Interviewer: The target is a phosphoesterase from Actinomycetes: MADDSTSAFRAGQTALIVRIPEAEPSVRGWRERLDPSAQAGVPAHITVLFPFLDESRIDTLVHSALADVLGSHQAFDLRFESFGRLPGVLYLVPEPDMQVRQLTEAIADRWPEAPPYGGRFTEIIPHLTIAQGQEGTVLEKIEADLAGSLPFTSHVASVELIVHDGVKWQERASFALGE

The starting design is a 64-residue minibinder: MELTEEQEKFLEEVIKVGEEHGMKNLVELTIQIFPFGMTEEQLKKLREIWKKEVEEQIKEKEKQ

Co-folded model of the target and the binder:
Amino acid sequence: MADDSTSAFRAGQTALIVRIPEAEPSVRGWRERLDPSAQAGVPAHITVLFPFLDESRIDTLVHSALADVLGSHQAFDLRFESFGRLPGVLYLVPEPDMQVRQLTEAIADRWPEAPPYGGRFTEIIPHLTIAQGQEGTVLEKIEADLAGSLPFTSHVASVELIVHDGVKWQERASFALGE
Amino acid sequence: MELTEEQEKFLEEVIKVGEEHGMKNLVELTIQIFPFGMTEEQLKKLREIWKKEVEEQIKEKEKQ
């Protein structure tokens, strides 16, 4: 029988993310119902880079290089005080976004064979997705439900490597930012 | 990166609409927020909503 996974992700895919645990109390329920990444096991997050290298390529040298690159960037704070929208999509806007962009650029510069989003864009726009594939009236309801949870801040002190095992994303490693 | 055929078709449509109608910011955000893990059913639903709302935006631009 076919795998019951509802995800198009495959075993061995990897990503680098920043977890935003302060968002979880408000967004978790909505994300679990309405966001494919949450359904695939990813906690509330901002993507730093996806796709990264295939899991088979992440040996001890790549691991050490990740630690070196990411450790050369200082920890930082993000403030979430507004929602963003696209047709069918609701997300939280992190501010400032420069430090996340710099993390993405540093990884992309070190591993040019893993361009962000397959190289299909010209500007990096950091975001925390809440819901996808929903009519505007549903997005308005979610926004109203979550309005009292804003603003909040998050201290970003690490970047996580996550790996898809064929069913769900699993955290493989955590890389500290500099102090 | 390997996309499904349906994901590829949607992204090509997004890019084409952006080029034809000068909706660059919409395209950039759609590509980056695009949920690469969607099932075919989820993608079909998003695509229908995206097309409907973008077509409405295009009609409003043409009235001006």

How does it sit?

Designer: Its second helix and the following loop lie against the target's L86, V89, Y91 and the stretch from Y117 to H127. Its third helix runs past the target's P87 and G133 to E135, and its first reaches the target's R120. Every structure and binding effect here is computed, and nothing is measured.

Interviewer: The first trial is F36W. The binder's F36, in that loop, rests against the target's F50 and Y117.

Designer: It is predicted to bind better and becomes the reference, the design to beat. Tryptophan keeps both partners, and its broader ring probably covers this aromatic patch more fully.

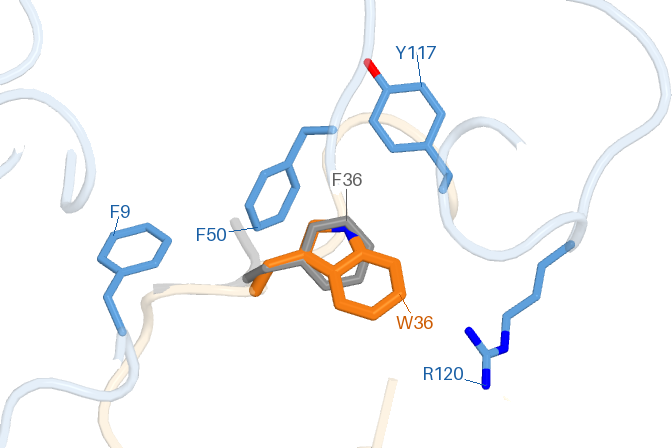
F36W, with the old side chain in gray, the new in orange, and target residues F9, F50, Y117 and R120 in blue. The close-ups each come from a single predicted structure, whose polar contacts are dashed; the text goes by what most predictions agree on, which may be fewer bonds.

Interviewer: What about E28R with L46W? The binder's E28 touches the target's F121 and hydrogen-bonds to T122 and E123, while its L46 meets the target's G88 and G133.

Designer: Predicted binding is essentially unchanged, so the reference stays. R28 forms a salt bridge with the target's E123, and W46 hydrogen-bonds to the target's P87 backbone. These gains may just offset the loss of E28's hydrogen bonds.

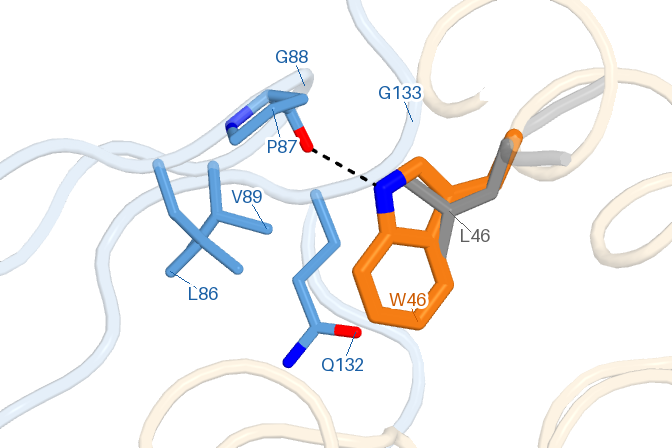
L46W beside the target's P87, G88, V89 and G133.

Interviewer: And I33F with W36A? The binder's I33 nestles among the target's L86, V89, Y91 and H127, and its W36 lies against the target's F50 and Y117.

Designer: The pair is computed to be unfavorable. F33 keeps the same neighbors, while A36 loses the target's Y117. Removing the large ring is a plausible cause, though crowding by F33 could contribute.

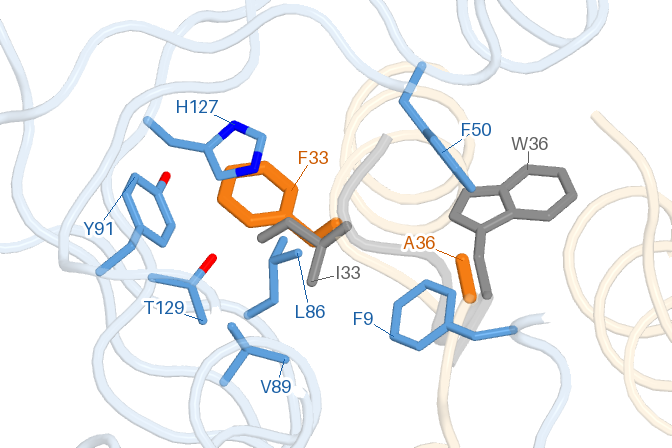
I33F and W36A with the target's F50, L86, V89, Y91 and H127.

Interviewer: Next come Q7L, E28R, Q32N and Q57M. The binder's Q7 has no steady partner, and its Q57 grazes the target's P87. Its E28 and Q32 hydrogen-bond along the target's T122 to I125.

Designer: Predicted binding is improved, and all four join the reference. R28 pairs with the target's E123, the shorter N32 sits against E123 and I125, and M57 settles onto P87. L7 still has no lasting contact. The binder's E53 also gains a hydrogen bond to the target's G136 backbone. Charge pairing and added nonpolar contact may both help, but no single mutation can take the credit.

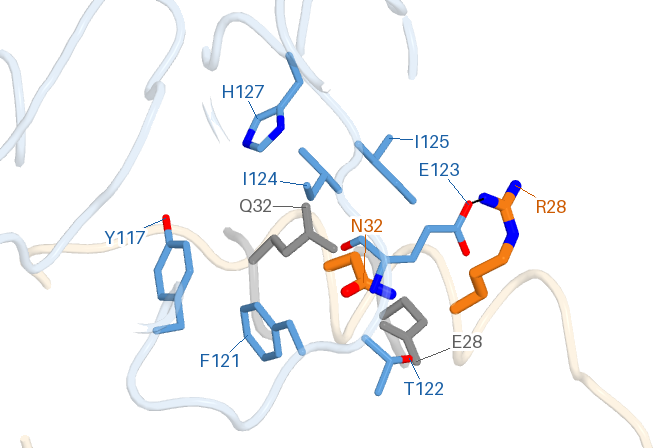
Q32N and E28R along the target's F121 to I125.

Interviewer: How about I49Q? The binder's I49, on the third helix, lies across the target's G133, Q134 and E135.

Designer: That variant is predicted to bind far worse. Q49 loses the target's G133, and the binder's K45 loses its hydrogen bond to that glycine's backbone. A branched, nonpolar side chain seems to seat the helix here better than a flexible amide.

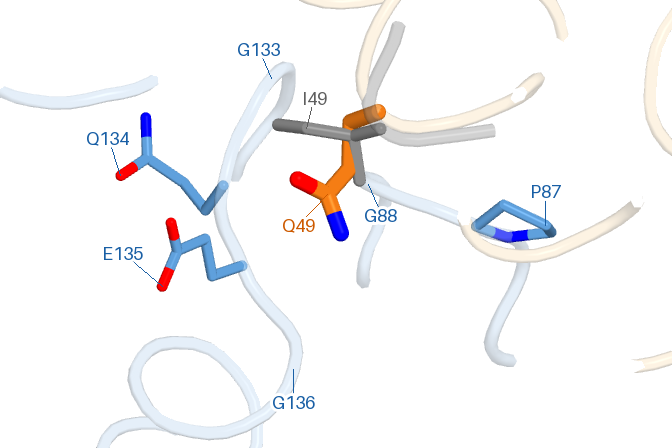
I49Q beside the target's G133 to G136.

Interviewer: What does I33L do? The binder's I33 now touches the target's L86, Y91, I125 and H127.

Designer: The predicted effect is strongly negative. Leucine keeps most of those partners but loses the target's I125. The two side chains are the same size and branch at different points, so shape probably matters, although the contacts hardly explain so large a drop.

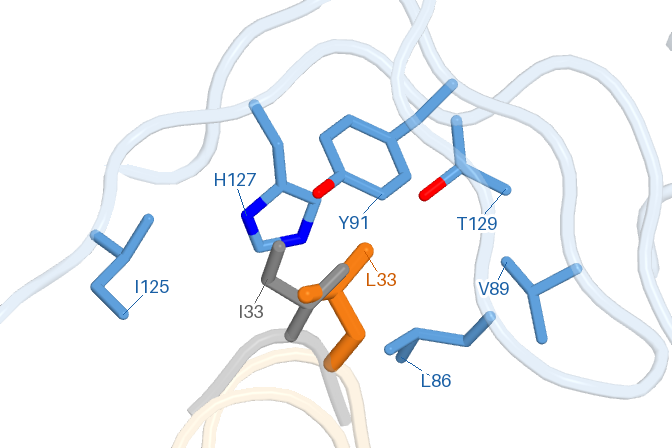
I33L among the target's L86, Y91, I125 and H127.

Interviewer: Then E53L. The binder's E53 leans on the target's P87 and hydrogen-bonds to the G136 backbone.

Designer: Predicted binding is sharply reduced. Leucine still reaches the target's P87 but cannot make the hydrogen bond, and the binder's K45 also loses its bond to the target's G133. The glutamate likely anchors this helix, even with the target's acidic E135 nearby.

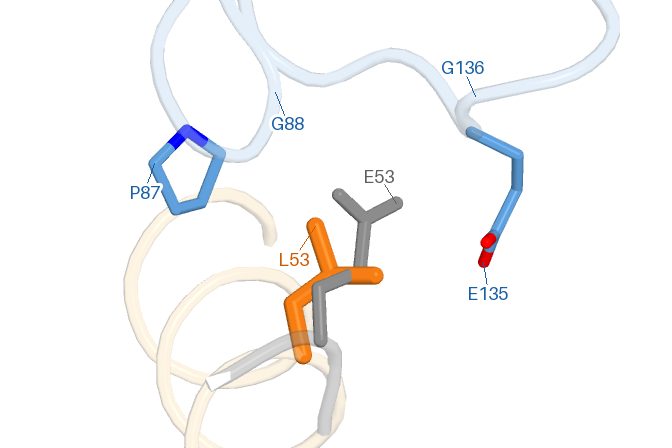
E53L near the target's P87, E135 and G136.

Interviewer: Now R28K, N32R, F34L and W36F. The binder's R28 and N32 meet the target's E123 and I125. Its F34 touches the target's Y117 and F121, and its W36 now contacts the target's F9, F50, Y117 and W169.

Designer: Together they are computed to be highly unfavorable. K28 loses the salt bridge despite keeping the charge, and L34 only brushes the target's Y117. R32 hydrogen-bonds to the target's E123 backbone, and F36 shifts toward the target's A15, T47 and I162. The lost charge pair and reduced aromatic surface may share the blame.

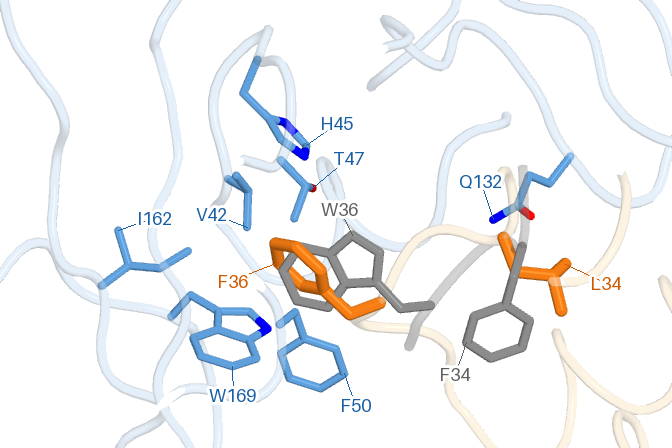
W36F and F34L with the target's T47, F50, I162 and W169.

Interviewer: What of E8M, I31L, Q42E and E53L? The binder's E8 skims the target's R120, its I31 meets the target's F121, and its Q42 meets the target's P36. Its E53 holds the target's P87 and G136.

Designer: This set is predicted to bind much worse. M8, L31 and E42 make only glancing contact, and L53 again lacks the bond to the target's G136. E53L alone has a large predicted cost, so this says little about the other three.

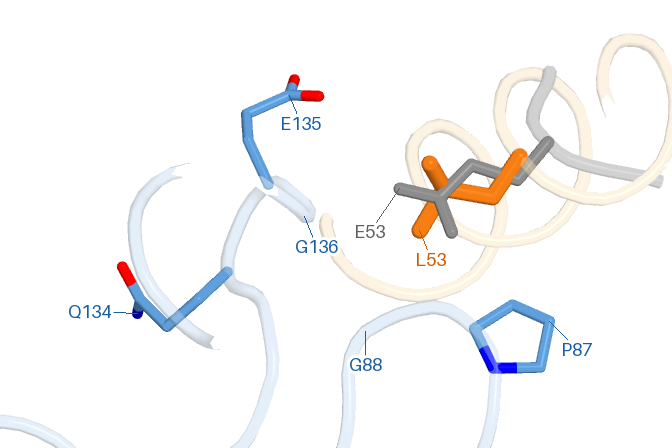
E53L with the target's P87, G88 and Q134 to G136.

Interviewer: And L29A with G37I? The binder's L29 touches the target's L86, and its G37 is just within reach of the target's A8, F9 and P36.

Designer: The predicted effect is negative. A29 still meets the target's L86, and I37 gains the target's F9, S37 and W169, so the contacts don't explain it. Perhaps the loop needs glycine's flexibility, or alanine leaves a gap.

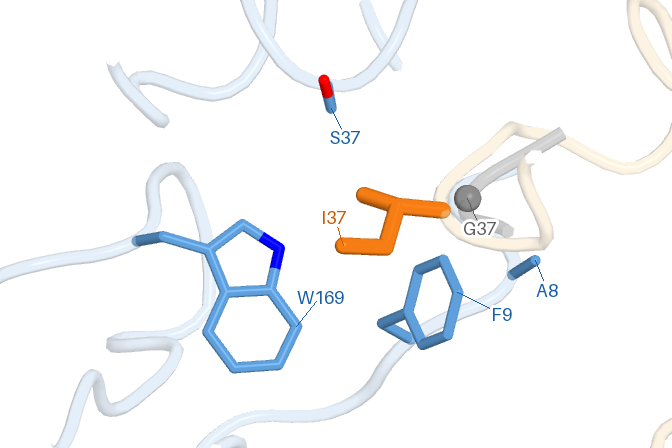
G37I beside the target's A8, F9, S37 and W169.

Interviewer: Consider W36Y with W50M. The binder's W36 sits among the target's F9, F50, Y117 and W169, and its W50 covers the target's P87.

Designer: Predicted binding is greatly reduced. The variant has no reliable placement on the target, so its contacts can't be read. Either tryptophan may be needed for its bulk.

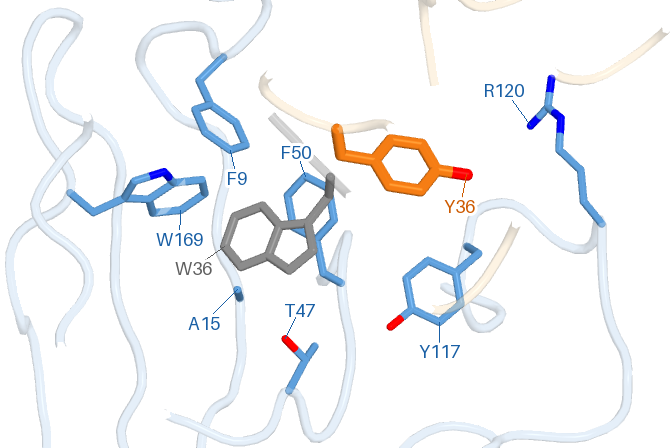
W36Y with the target's F9, F50, Y117 and W169.

Interviewer: What happens with L46E? The binder's L46 now lies against the target's G88 and V89.

Designer: It is computed to be very unfavorable. E46 gains a hydrogen bond to the target's G133 backbone but loses V89. One bond probably cannot repay the cost of putting a charge on this largely nonpolar patch.

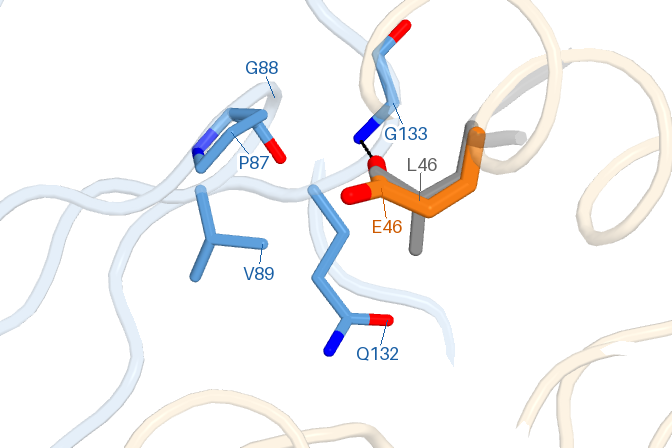
L46E near the target's G88, V89 and G133.

Interviewer: Take P35V, W50L, E53Q and M57I. The binder's P35 touches the target's Q132. The other three surround the target's P87, with E53 also bonded to G136.

Designer: The variant is predicted to bind far worse, and where it sits is too uncertain to assign contacts. Loosening the loop or disturbing the cluster around the target's P87 could each be responsible.

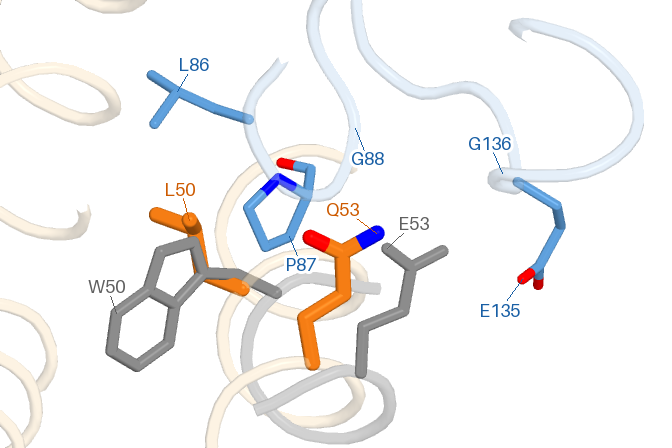
E53Q and W50L, with the variant laid onto the earlier design's pose, near the target's P87, E135 and G136.

Interviewer: How do L11E and L46W fare? The binder's L11 rests on the target's R120, and its L46 on the target's G88 and V89.

Designer: The predicted effect is positive, and this becomes the reference. E11 forms a salt bridge with the target's R120, which the binder's L7 now touches too. W46 keeps leucine's partners and donates a hydrogen bond to the target's P87 backbone. Both look well matched, but their shares can't be separated, and L46W gave no net predicted gain earlier alongside E28R.

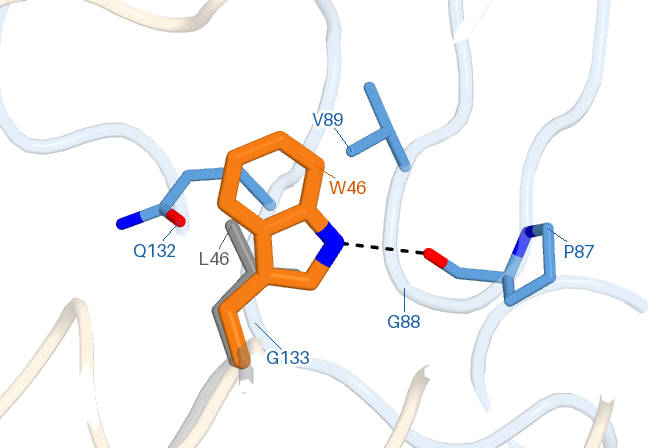
L46W with the target's P87, G88 and V89.

Interviewer: What about L7A, E11S, R28A and I31R? The binder's L7 and E11 engage the target's R120, its R28 pairs with the target's E123, and its I31 skims the target's R120 and F121.

Designer: Predicted binding is reduced, and the binder shifts position. Both salt bridges disappear, A7 loses contact, and R31 brings a positive charge close to the target's R120. Poorer charge matching is a likely reason.

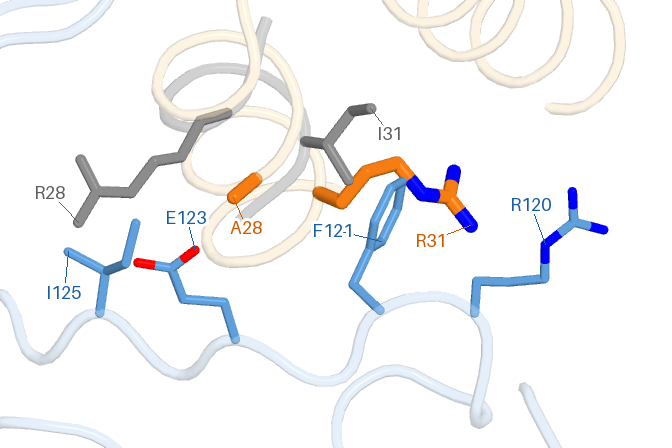
I31R and R28A near the target's R120, F121, E123 and I125.

Interviewer: And E11N with E53K? The binder's E11 pairs with the target's R120, while its E53 contacts the target's P87 and G136.

Designer: That is computed to be strongly unfavorable. N11 loses the salt bridge. K53 stays on the target's P87, but loses the G136 bond and forms no salt bridge with E135. Lysine cannot accept a hydrogen bond, which may hurt here as it seems to with leucine.

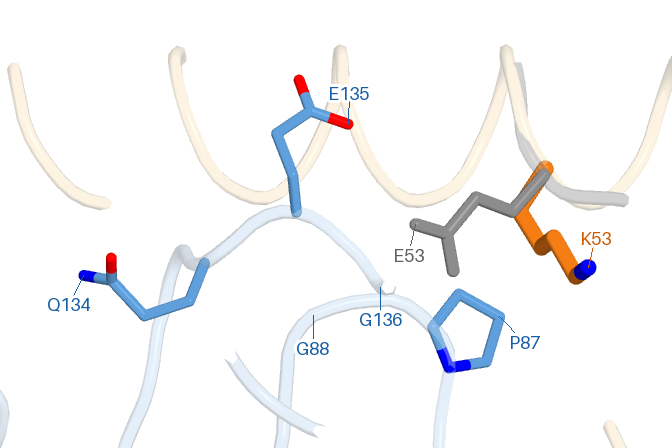
E53K beside the target's P87, E135 and G136.

Interviewer: Then L7I, W46H, K52W and E53A. The binder's L7 touches the target's R120, its W46 spans the target's P87 to V89, its K52 grazes the target's E135, and its E53 bonds to the target's G136.

Designer: The combination is predicted to bind much worse. I7 keeps its contact, H46 makes only faint ones, and W52 finds no steady partner. With A53, the third helix has lost its backbone bonds to the target's P87 and G136, which plausibly explains the drop.

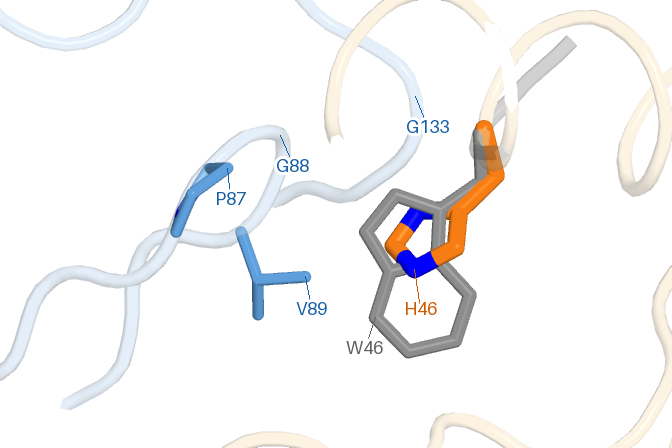
W46H near the target's P87, G88, V89 and G133.

Interviewer: Which design comes out best overall?

Designer: The one carrying Q7L, L11E, E28R, Q32N, F36W, L46W and Q57M. It is predicted to bind far better than the start, with a confidently modelled interface: MELTEELEKFEEEVIKVGEEHGMKNLVRLTINIFPWGMTEEQLKKWREIWKKEVEEMIKEKEKQ

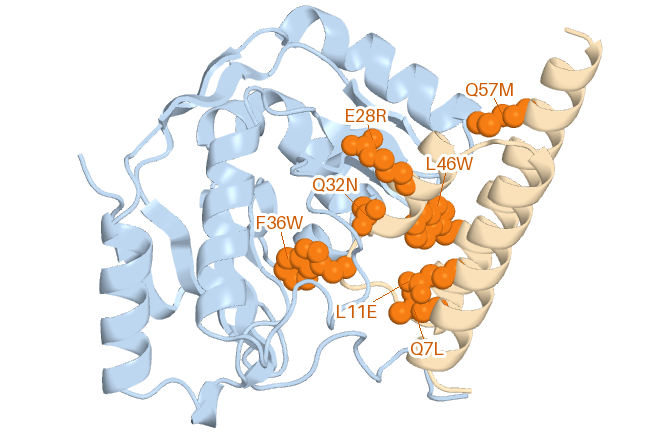
The final complex, with the target in pale blue, the binder in pale orange and the side chains changed from the start as orange spheres.

Interviewer: So what does this target want from a binder?

Designer: In the binder's loop, the predictions favor isoleucine at 33, against the target's L86, Y91, I125 and H127. They favor tryptophan at 36, which ends up among the target's F9, V42, H45, F50 and W169, hydrogen-bonded to T47.

On the binder's third helix, they favor isoleucine at 49, a hydrogen-bond-accepting glutamate at 53, and an uncharged, bulky residue at 46. Single mutations support those choices. Evidence from combinations is less direct, and favors W46, W50 and M57 around the target's P87, E11 facing the target's R120, and R28 with N32 facing the target's E123.

They argue against glutamate at binder position 46, glutamine at 49, losing the backbone bond from 53, and probably positive charge beside the target's R120. Even a swap as mild as isoleucine to leucine at 33 carries a large predicted cost.